Researcher: The target is a bacterial protein of the GFA family, and the binder is a nanobody. Where do they meet?

Modeller: On a patch of strands and loops that mixes hydrophobic, aromatic and charged side chains. Structures and outcomes alike are computed, not measured, with each swap's effect inferred from how a predicted complex is rated.

Researcher: The target sequence is MTIRGSCLCGAVSYEITGSFKVMGNCHCSICRKSHGAAFATWGIIDPDQFRWTSGETFVQAYESSPGRQRGFCQKCGTPLVSLHFGEVGEVVVGTVDDDPGMRPSEHIFVASKAPWHEISDTLPQFDEWPPEIDSSLTLEVR

The starting nanobody is QVQLQESGGGLVQAGGSLRLSCAASGNDYLLDLLGWYRQAPGKEREFVAAIFRKGKTNYADSVKGRFTISRDNAKNTVYLQMNSLKPEDTAVYYCASRLGAYWGQGTQVTVSS

Numbering is sequential along each chain, without an antibody scheme. What happens with tyrosine in place of Arg98, in the binder's CDR3?

Modeller: The predicted effect is strongly positive, making this the current lead. Arginine lies against target Ile44 and forms a salt bridge with Glu90. In a shifted pose, tyrosine hydrogen-bonds to that glutamate and meets target His84 and Trp129. Its ring probably suits these aromatic neighbours while its hydroxyl keeps a polar link.

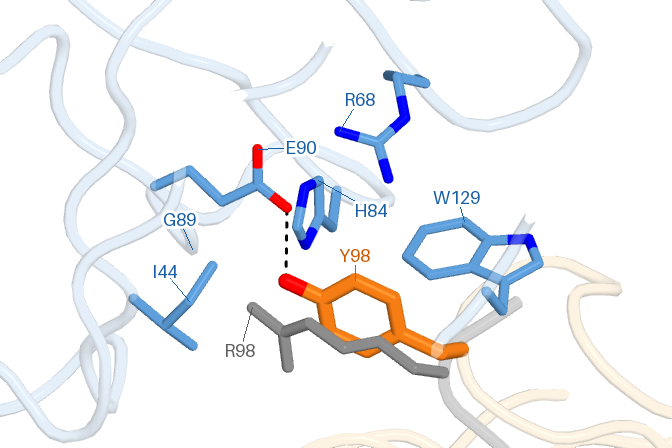
Tyrosine (orange) in place of Arg98 (gray), with target residues including His84, Glu90 and Trp129 in blue. The close-ups each come from a single predicted structure, whose polar contacts are dashed; a bond that most other predictions lack is treated as absent in the text.

Researcher: And histidine in place of Tyr29, in CDR1?

Modeller: It ranks worse, so tyrosine stays. Both rings touch target Val22 and Ile44, but the binder moves, separating its Leu30 from target Trp129 and breaking its Tyr102 hydrogen bond to the target's Pro130 backbone. A smaller, more polar ring may sit less well on that hydrophobic pair.

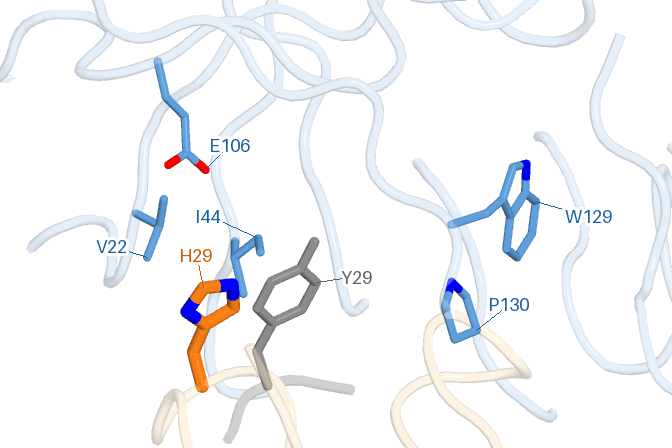
Histidine in place of Tyr29, with target Val22 and Ile44.

Researcher: What about asparagine in place of Tyr29, with arginine in place of Lys54 in CDR2?

Modeller: The modelled interaction gets much weaker, and neither is kept. Asparagine gives up target Ile44, retains Val22 and hydrogen-bonds to the Lys21 backbone. Arginine trades lysine's salt bridges with target Asp46 and Asp48 for one with Glu87. Losing the ring fits the previous round, but either swap could be responsible.

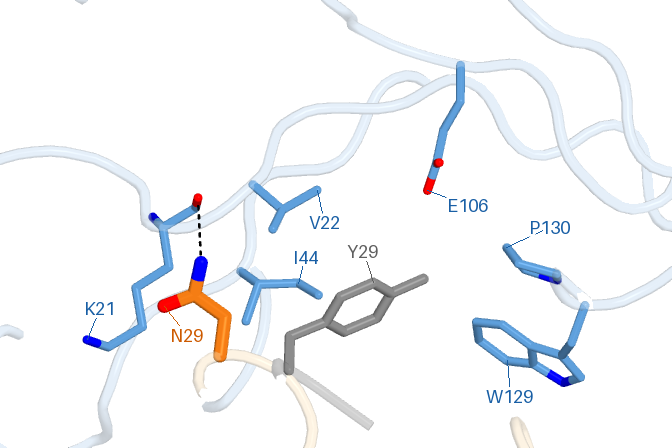
Asparagine in place of Tyr29, with target Lys21, Val22 and Ile44.

Researcher: How does tyrosine in place of Leu30, in CDR1, fare?

Modeller: It is predicted to be tolerated, ranking about the same, and the current lead keeps leucine. Tyrosine preserves the contact with target Trp129 and adds Ile44, while binder Asp32 loses its salt bridge with target Lys21. Gains and losses may cancel.

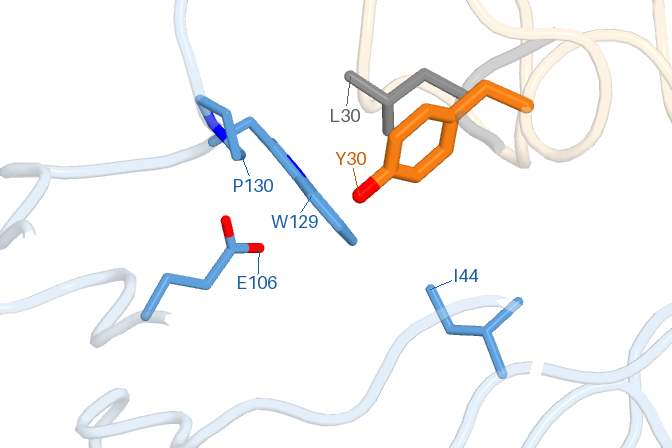
Tyrosine in place of Leu30, with target Ile44 and Trp129.

Researcher: Suppose CDR1 has arginine in place of Asp32.

Modeller: That is disfavored by the calculation and dropped. The salt bridge with target Lys21 gives way to a hydrogen bond to the target's Ile45 backbone. The pose changes, and binder Tyr98 leaves target Trp129. A long, positive side chain may be awkward near that lysine.

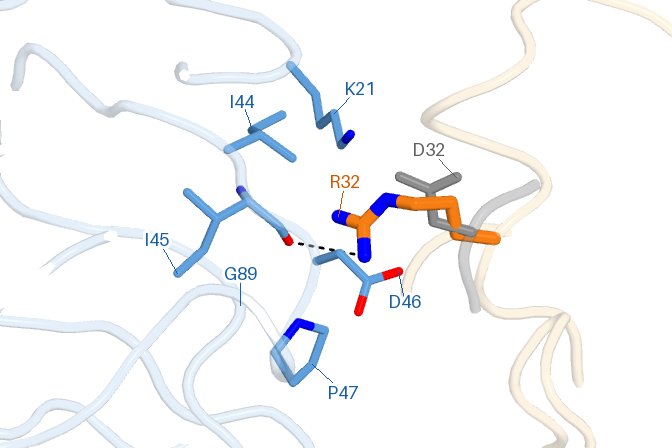
Arginine in place of Asp32, with target Lys21 and Ile45.

Researcher: And tyrosine in place of Gly26 with alanine in place of Asp32, both in CDR1?

Modeller: The ranking is essentially unchanged, and the pair is not adopted. Glycine only grazes target Glu132, whereas tyrosine rests against it and forms a hydrogen bond. Alanine loses the bridge to target Lys21 and finds no lasting partner. Either the effects offset each other or neither matters much.

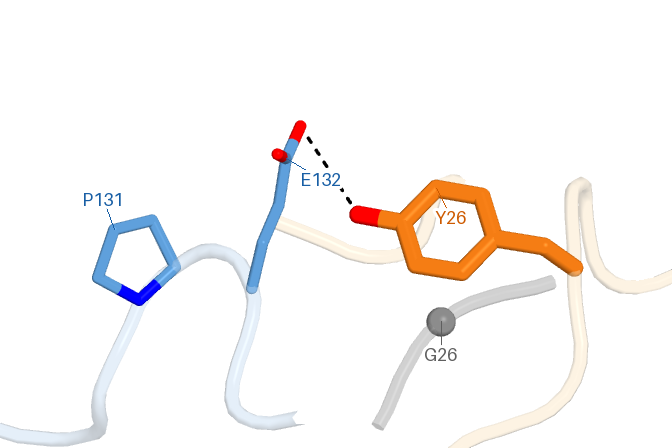
Tyrosine in place of Gly26, with target Pro131 and Glu132 and the old binder laid onto the new pose.

Researcher: What does leucine in place of Asn58 do in CDR2?

Modeller: It ranks far worse, so asparagine remains. Both side chains touch target Phe85, seemingly a good partner for leucine. Yet the binder resettles, its Phe52 leaving target His84 and its Leu30 leaving target Trp129. The local contact doesn't explain so large a drop.

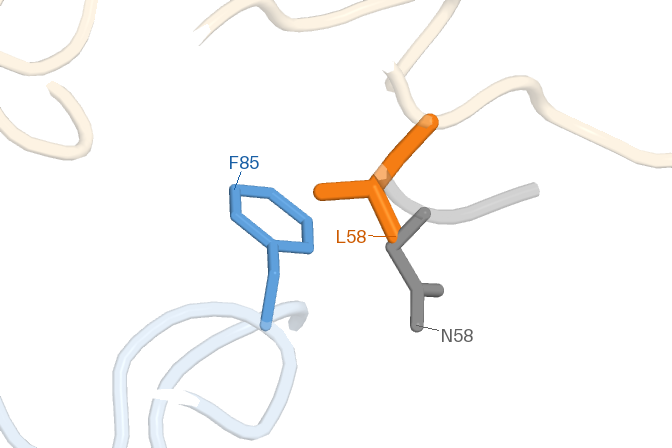
Leucine in place of Asn58, with target Phe85.

Researcher: Back in CDR3, what about glycine in place of Tyr102?

Modeller: This is predicted to be very damaging, and it is discarded. Tyrosine lies against target Trp129 and hydrogen-bonds to the Pro130 backbone, while glycine merely brushes Ile133. Binder Leu30 and Tyr98 also lose Trp129, suggesting that Tyr102 helps hold several side chains around this target tryptophan.

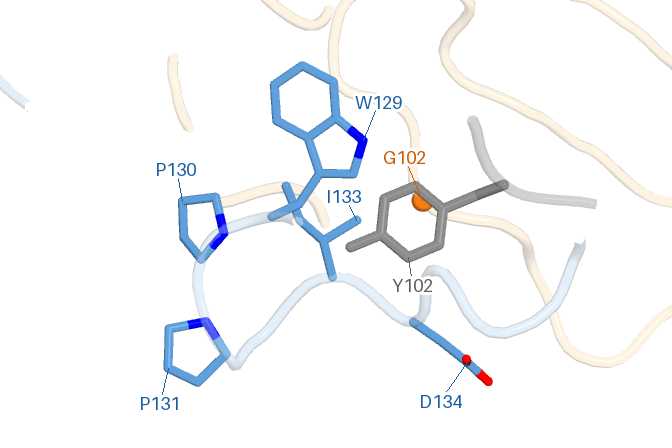
Glycine in place of Tyr102, with target Trp129, Pro130 and Ile133.

Researcher: How about histidine in place of Asp32 together with alanine in place of Tyr98?

Modeller: The predicted effect is strongly negative, and the current lead stands. Histidine loses the bridge to target Lys21 and hardly reaches Asp46. Alanine forfeits target His84, Trp129 and Glu90, leaving a hydrogen bond from its backbone to target Arg68. The missing ring is a plausible cause, though the swaps aren't separated.

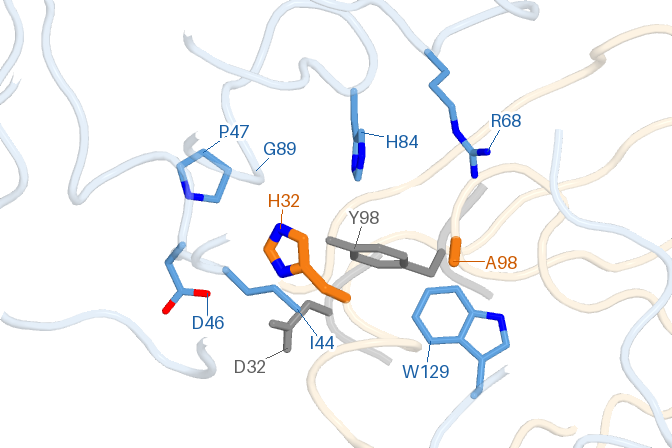
Alanine in place of Tyr98 and histidine in place of Asp32, with target Asp46, Arg68, His84 and Trp129.

Researcher: And aspartate in place of Tyr98, alone?

Modeller: The calculation heavily disfavors it, so Tyr98 stays. Aspartate gains a salt bridge with target Arg68, but abandons His84 and Trp129 and brings negative charge close to Glu90. The new ion pair apparently cannot make up for lost packing and likely repulsion.

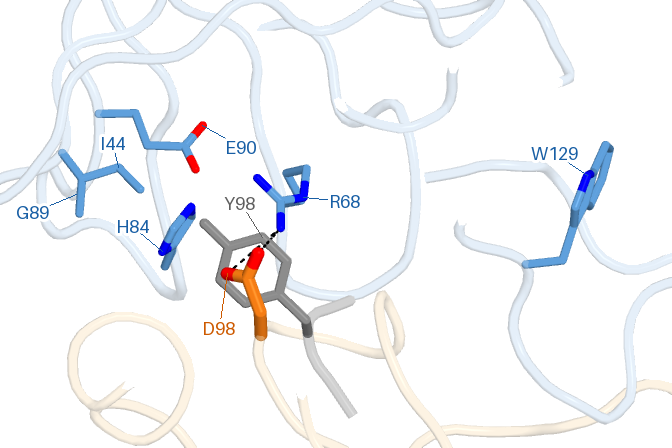
Aspartate in place of Tyr98, with target Arg68, His84, Glu90 and Trp129.

Researcher: What comes of glycine in place of Arg53, in CDR2?

Modeller: The modelled interaction gets weaker, and arginine is retained. Neither residue touches the target consistently, so direct contacts offer no explanation. Binder Lys54 loses its bridge to target Asp46, and binder Tyr102 its bond to target Pro130. Glycine might loosen the loop.

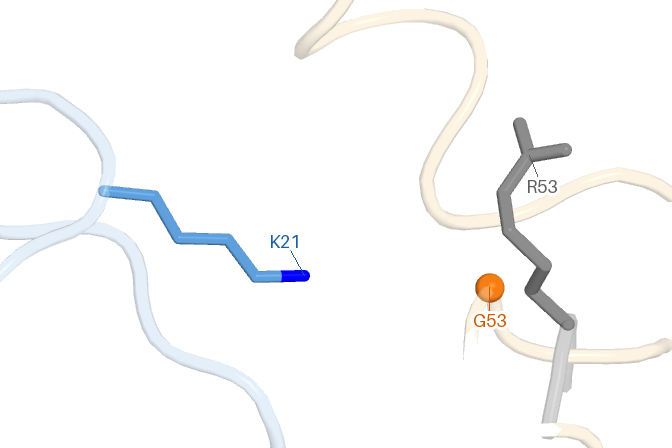
Glycine in place of Arg53, with target Lys21.

Researcher: Take proline in place of Gly26 and arginine in place of Leu33, both in CDR1.

Modeller: Together they rank far worse and are set aside. Beforehand, glycine skims target Glu132 and leucine nestles against His84 and Phe85. Afterwards, the prediction settles on no reliable arrangement, so the new contacts are unknown. Proline could strain the loop, or arginine could put charge where a hydrophobic group fits.

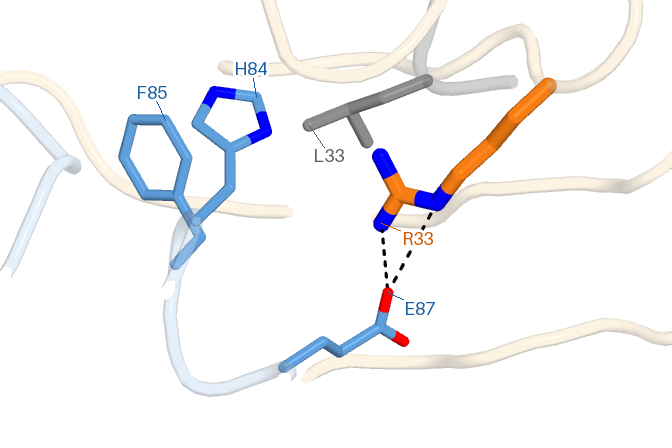
Arginine in place of Leu33, with target His84, Phe85 and Glu87.

Researcher: What about lysine in place of Asn27 in CDR1, with isoleucine in place of Asn58?

Modeller: The pair is favored by the calculation and joins the current lead. Asn27 only just reaches target Glu132, and lysine has no regular partner. Isoleucine, like Asn58, touches target Phe85. As the pose adjusts, binder Lys56 hydrogen-bonds to that residue's backbone and binder Tyr98 gains target Ile44, although binder Asp32 loses target Lys21. Given leucine's result, hydrophobicity alone is an unlikely explanation. Isoleucine's branching may matter, but so may the lysine.

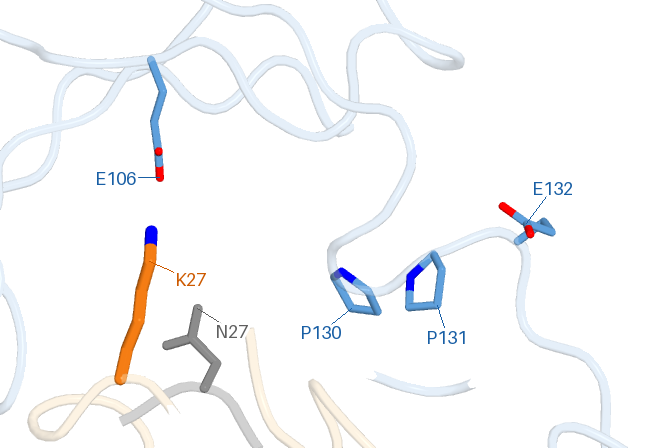
Lysine in place of Asn27, with target Glu106 and Glu132.

Researcher: From there, what does lysine in place of Leu99 do in CDR3?

Modeller: Predicted binding gets much weaker, so leucine stays. It fits among target Gly67, Arg68, His84 and Phe85. Lysine keeps only His84 of these and forms a salt bridge with target Glu90, in an altered pose. This spot seems to reward hydrophobic filling over charge pairing.

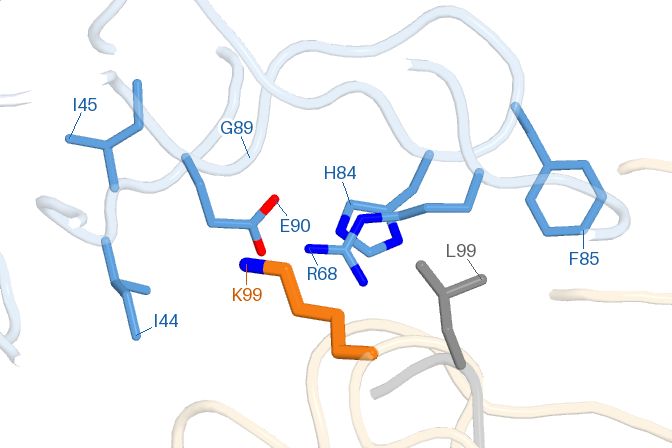
Lysine in place of Leu99, with target Arg68, His84, Phe85 and Glu90.

Researcher: And asparagine in place of Tyr98?

Modeller: The predicted effect is sharply negative, and tyrosine is kept. It spans target Ile44, His84, Glu90 and Trp129, whereas asparagine scarcely touches Arg68 and His84. Since asparagine is neutral, repulsion was probably not aspartate's only problem. The ring's size and reach appear important.

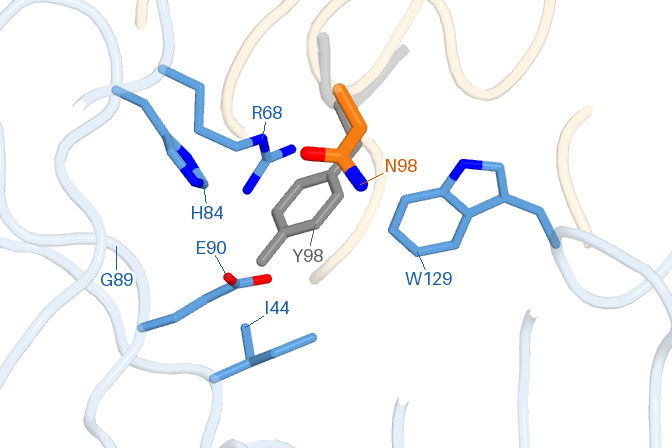
Asparagine in place of Tyr98, with target Ile44, His84, Glu90 and Trp129.

Researcher: What does tyrosine in place of Leu30 do in the current lead?

Modeller: Here it is predicted to be advantageous, and it is carried forward. Leucine now has no persistent target contact, and tyrosine reaches target Trp129 as the pose shifts. In the earlier round, leucine already touched that tryptophan, which may be why the same swap made little difference.

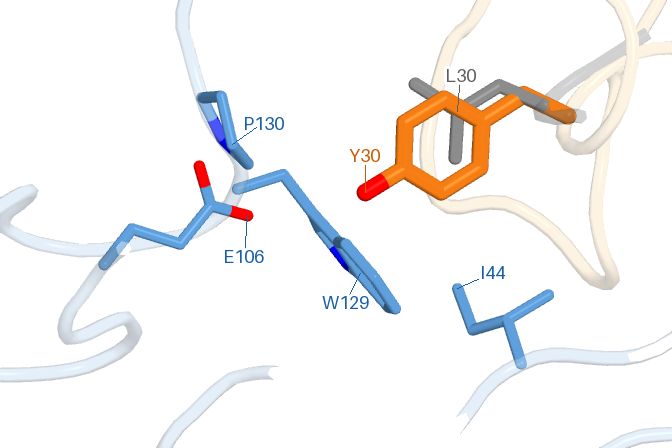
Tyrosine in place of Leu30, with target Trp129 and Pro130.

Researcher: And lysine in place of Arg53 with histidine in place of Tyr102?

Modeller: That ranks much worse, and neither is adopted. Position 53 has no stable target contact either way. Histidine loses tyrosine's packing on target Trp129 and its bond to the Pro130 backbone, only skirting Pro130 and Glu132. This echoes glycine at 102, though a contribution from lysine can't be excluded.

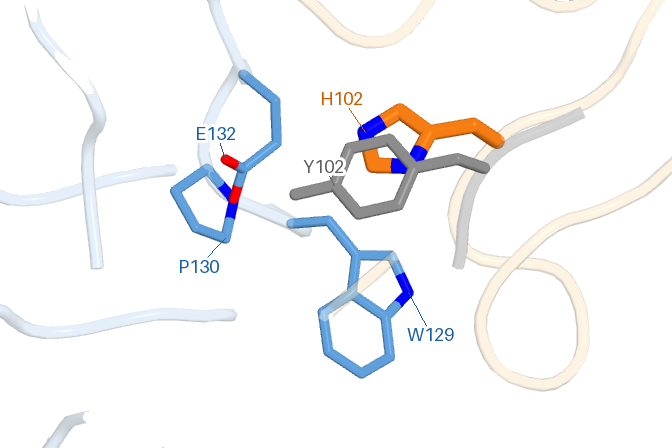
Histidine in place of Tyr102, with target Trp129, Pro130 and Glu132.

Researcher: Which design is best overall?

Modeller: The one carrying Lys27, Tyr30, Ile58 and Tyr98. It ranks far better than the start and its predicted interface is confident, though real binding is unknown. Its sequence is QVQLQESGGGLVQAGGSLRLSCAASGKDYYLDLLGWYRQAPGKEREFVAAIFRKGKTIYADSVKGRFTISRDNAKNTVYLQMNSLKPEDTAVYYCASYLGAYWGQGTQVTVSS

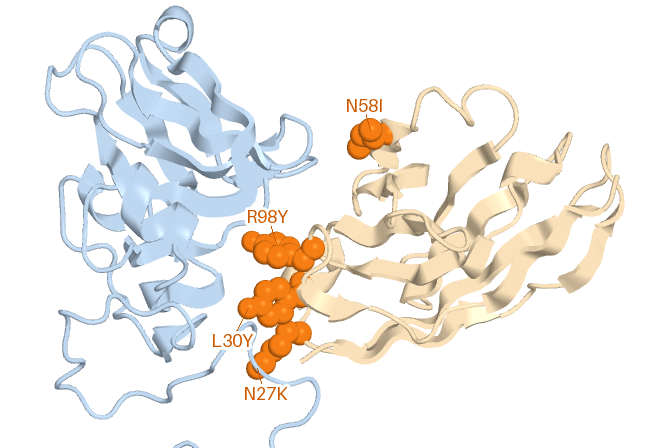
The whole final complex, with the target pale blue, the binder pale orange and side chains that differ from the start as orange spheres.

Researcher: So what does this target want from a binder?

Modeller: The predictions favor tyrosines at binder positions 98, 102 and, depending on context, 30, gathered around target Trp129. Tyr98 also hydrogen-bonds to target Glu90, and Tyr102 to the target's Pro130 backbone. They prefer leucine at 99, against target His84 and Phe85, and tyrosine at 29, over target Val22 and Ile44. Binder Leu33, Phe47, Phe52 and Ile58 give Phe85 hydrophobic surroundings, though isoleucine is favored only as tested with Lys27. Beside them, binder Lys56 pairs with target Glu87.

They disfavor shrinking the tyrosines at 29, 98 and 102, leucine at 58, arginine at 32, and glycine at 53, even though that position makes no steady contact. At 98 and 99, avoid trading close packing for a salt bridge, since the charged side chains tried there all rank far worse.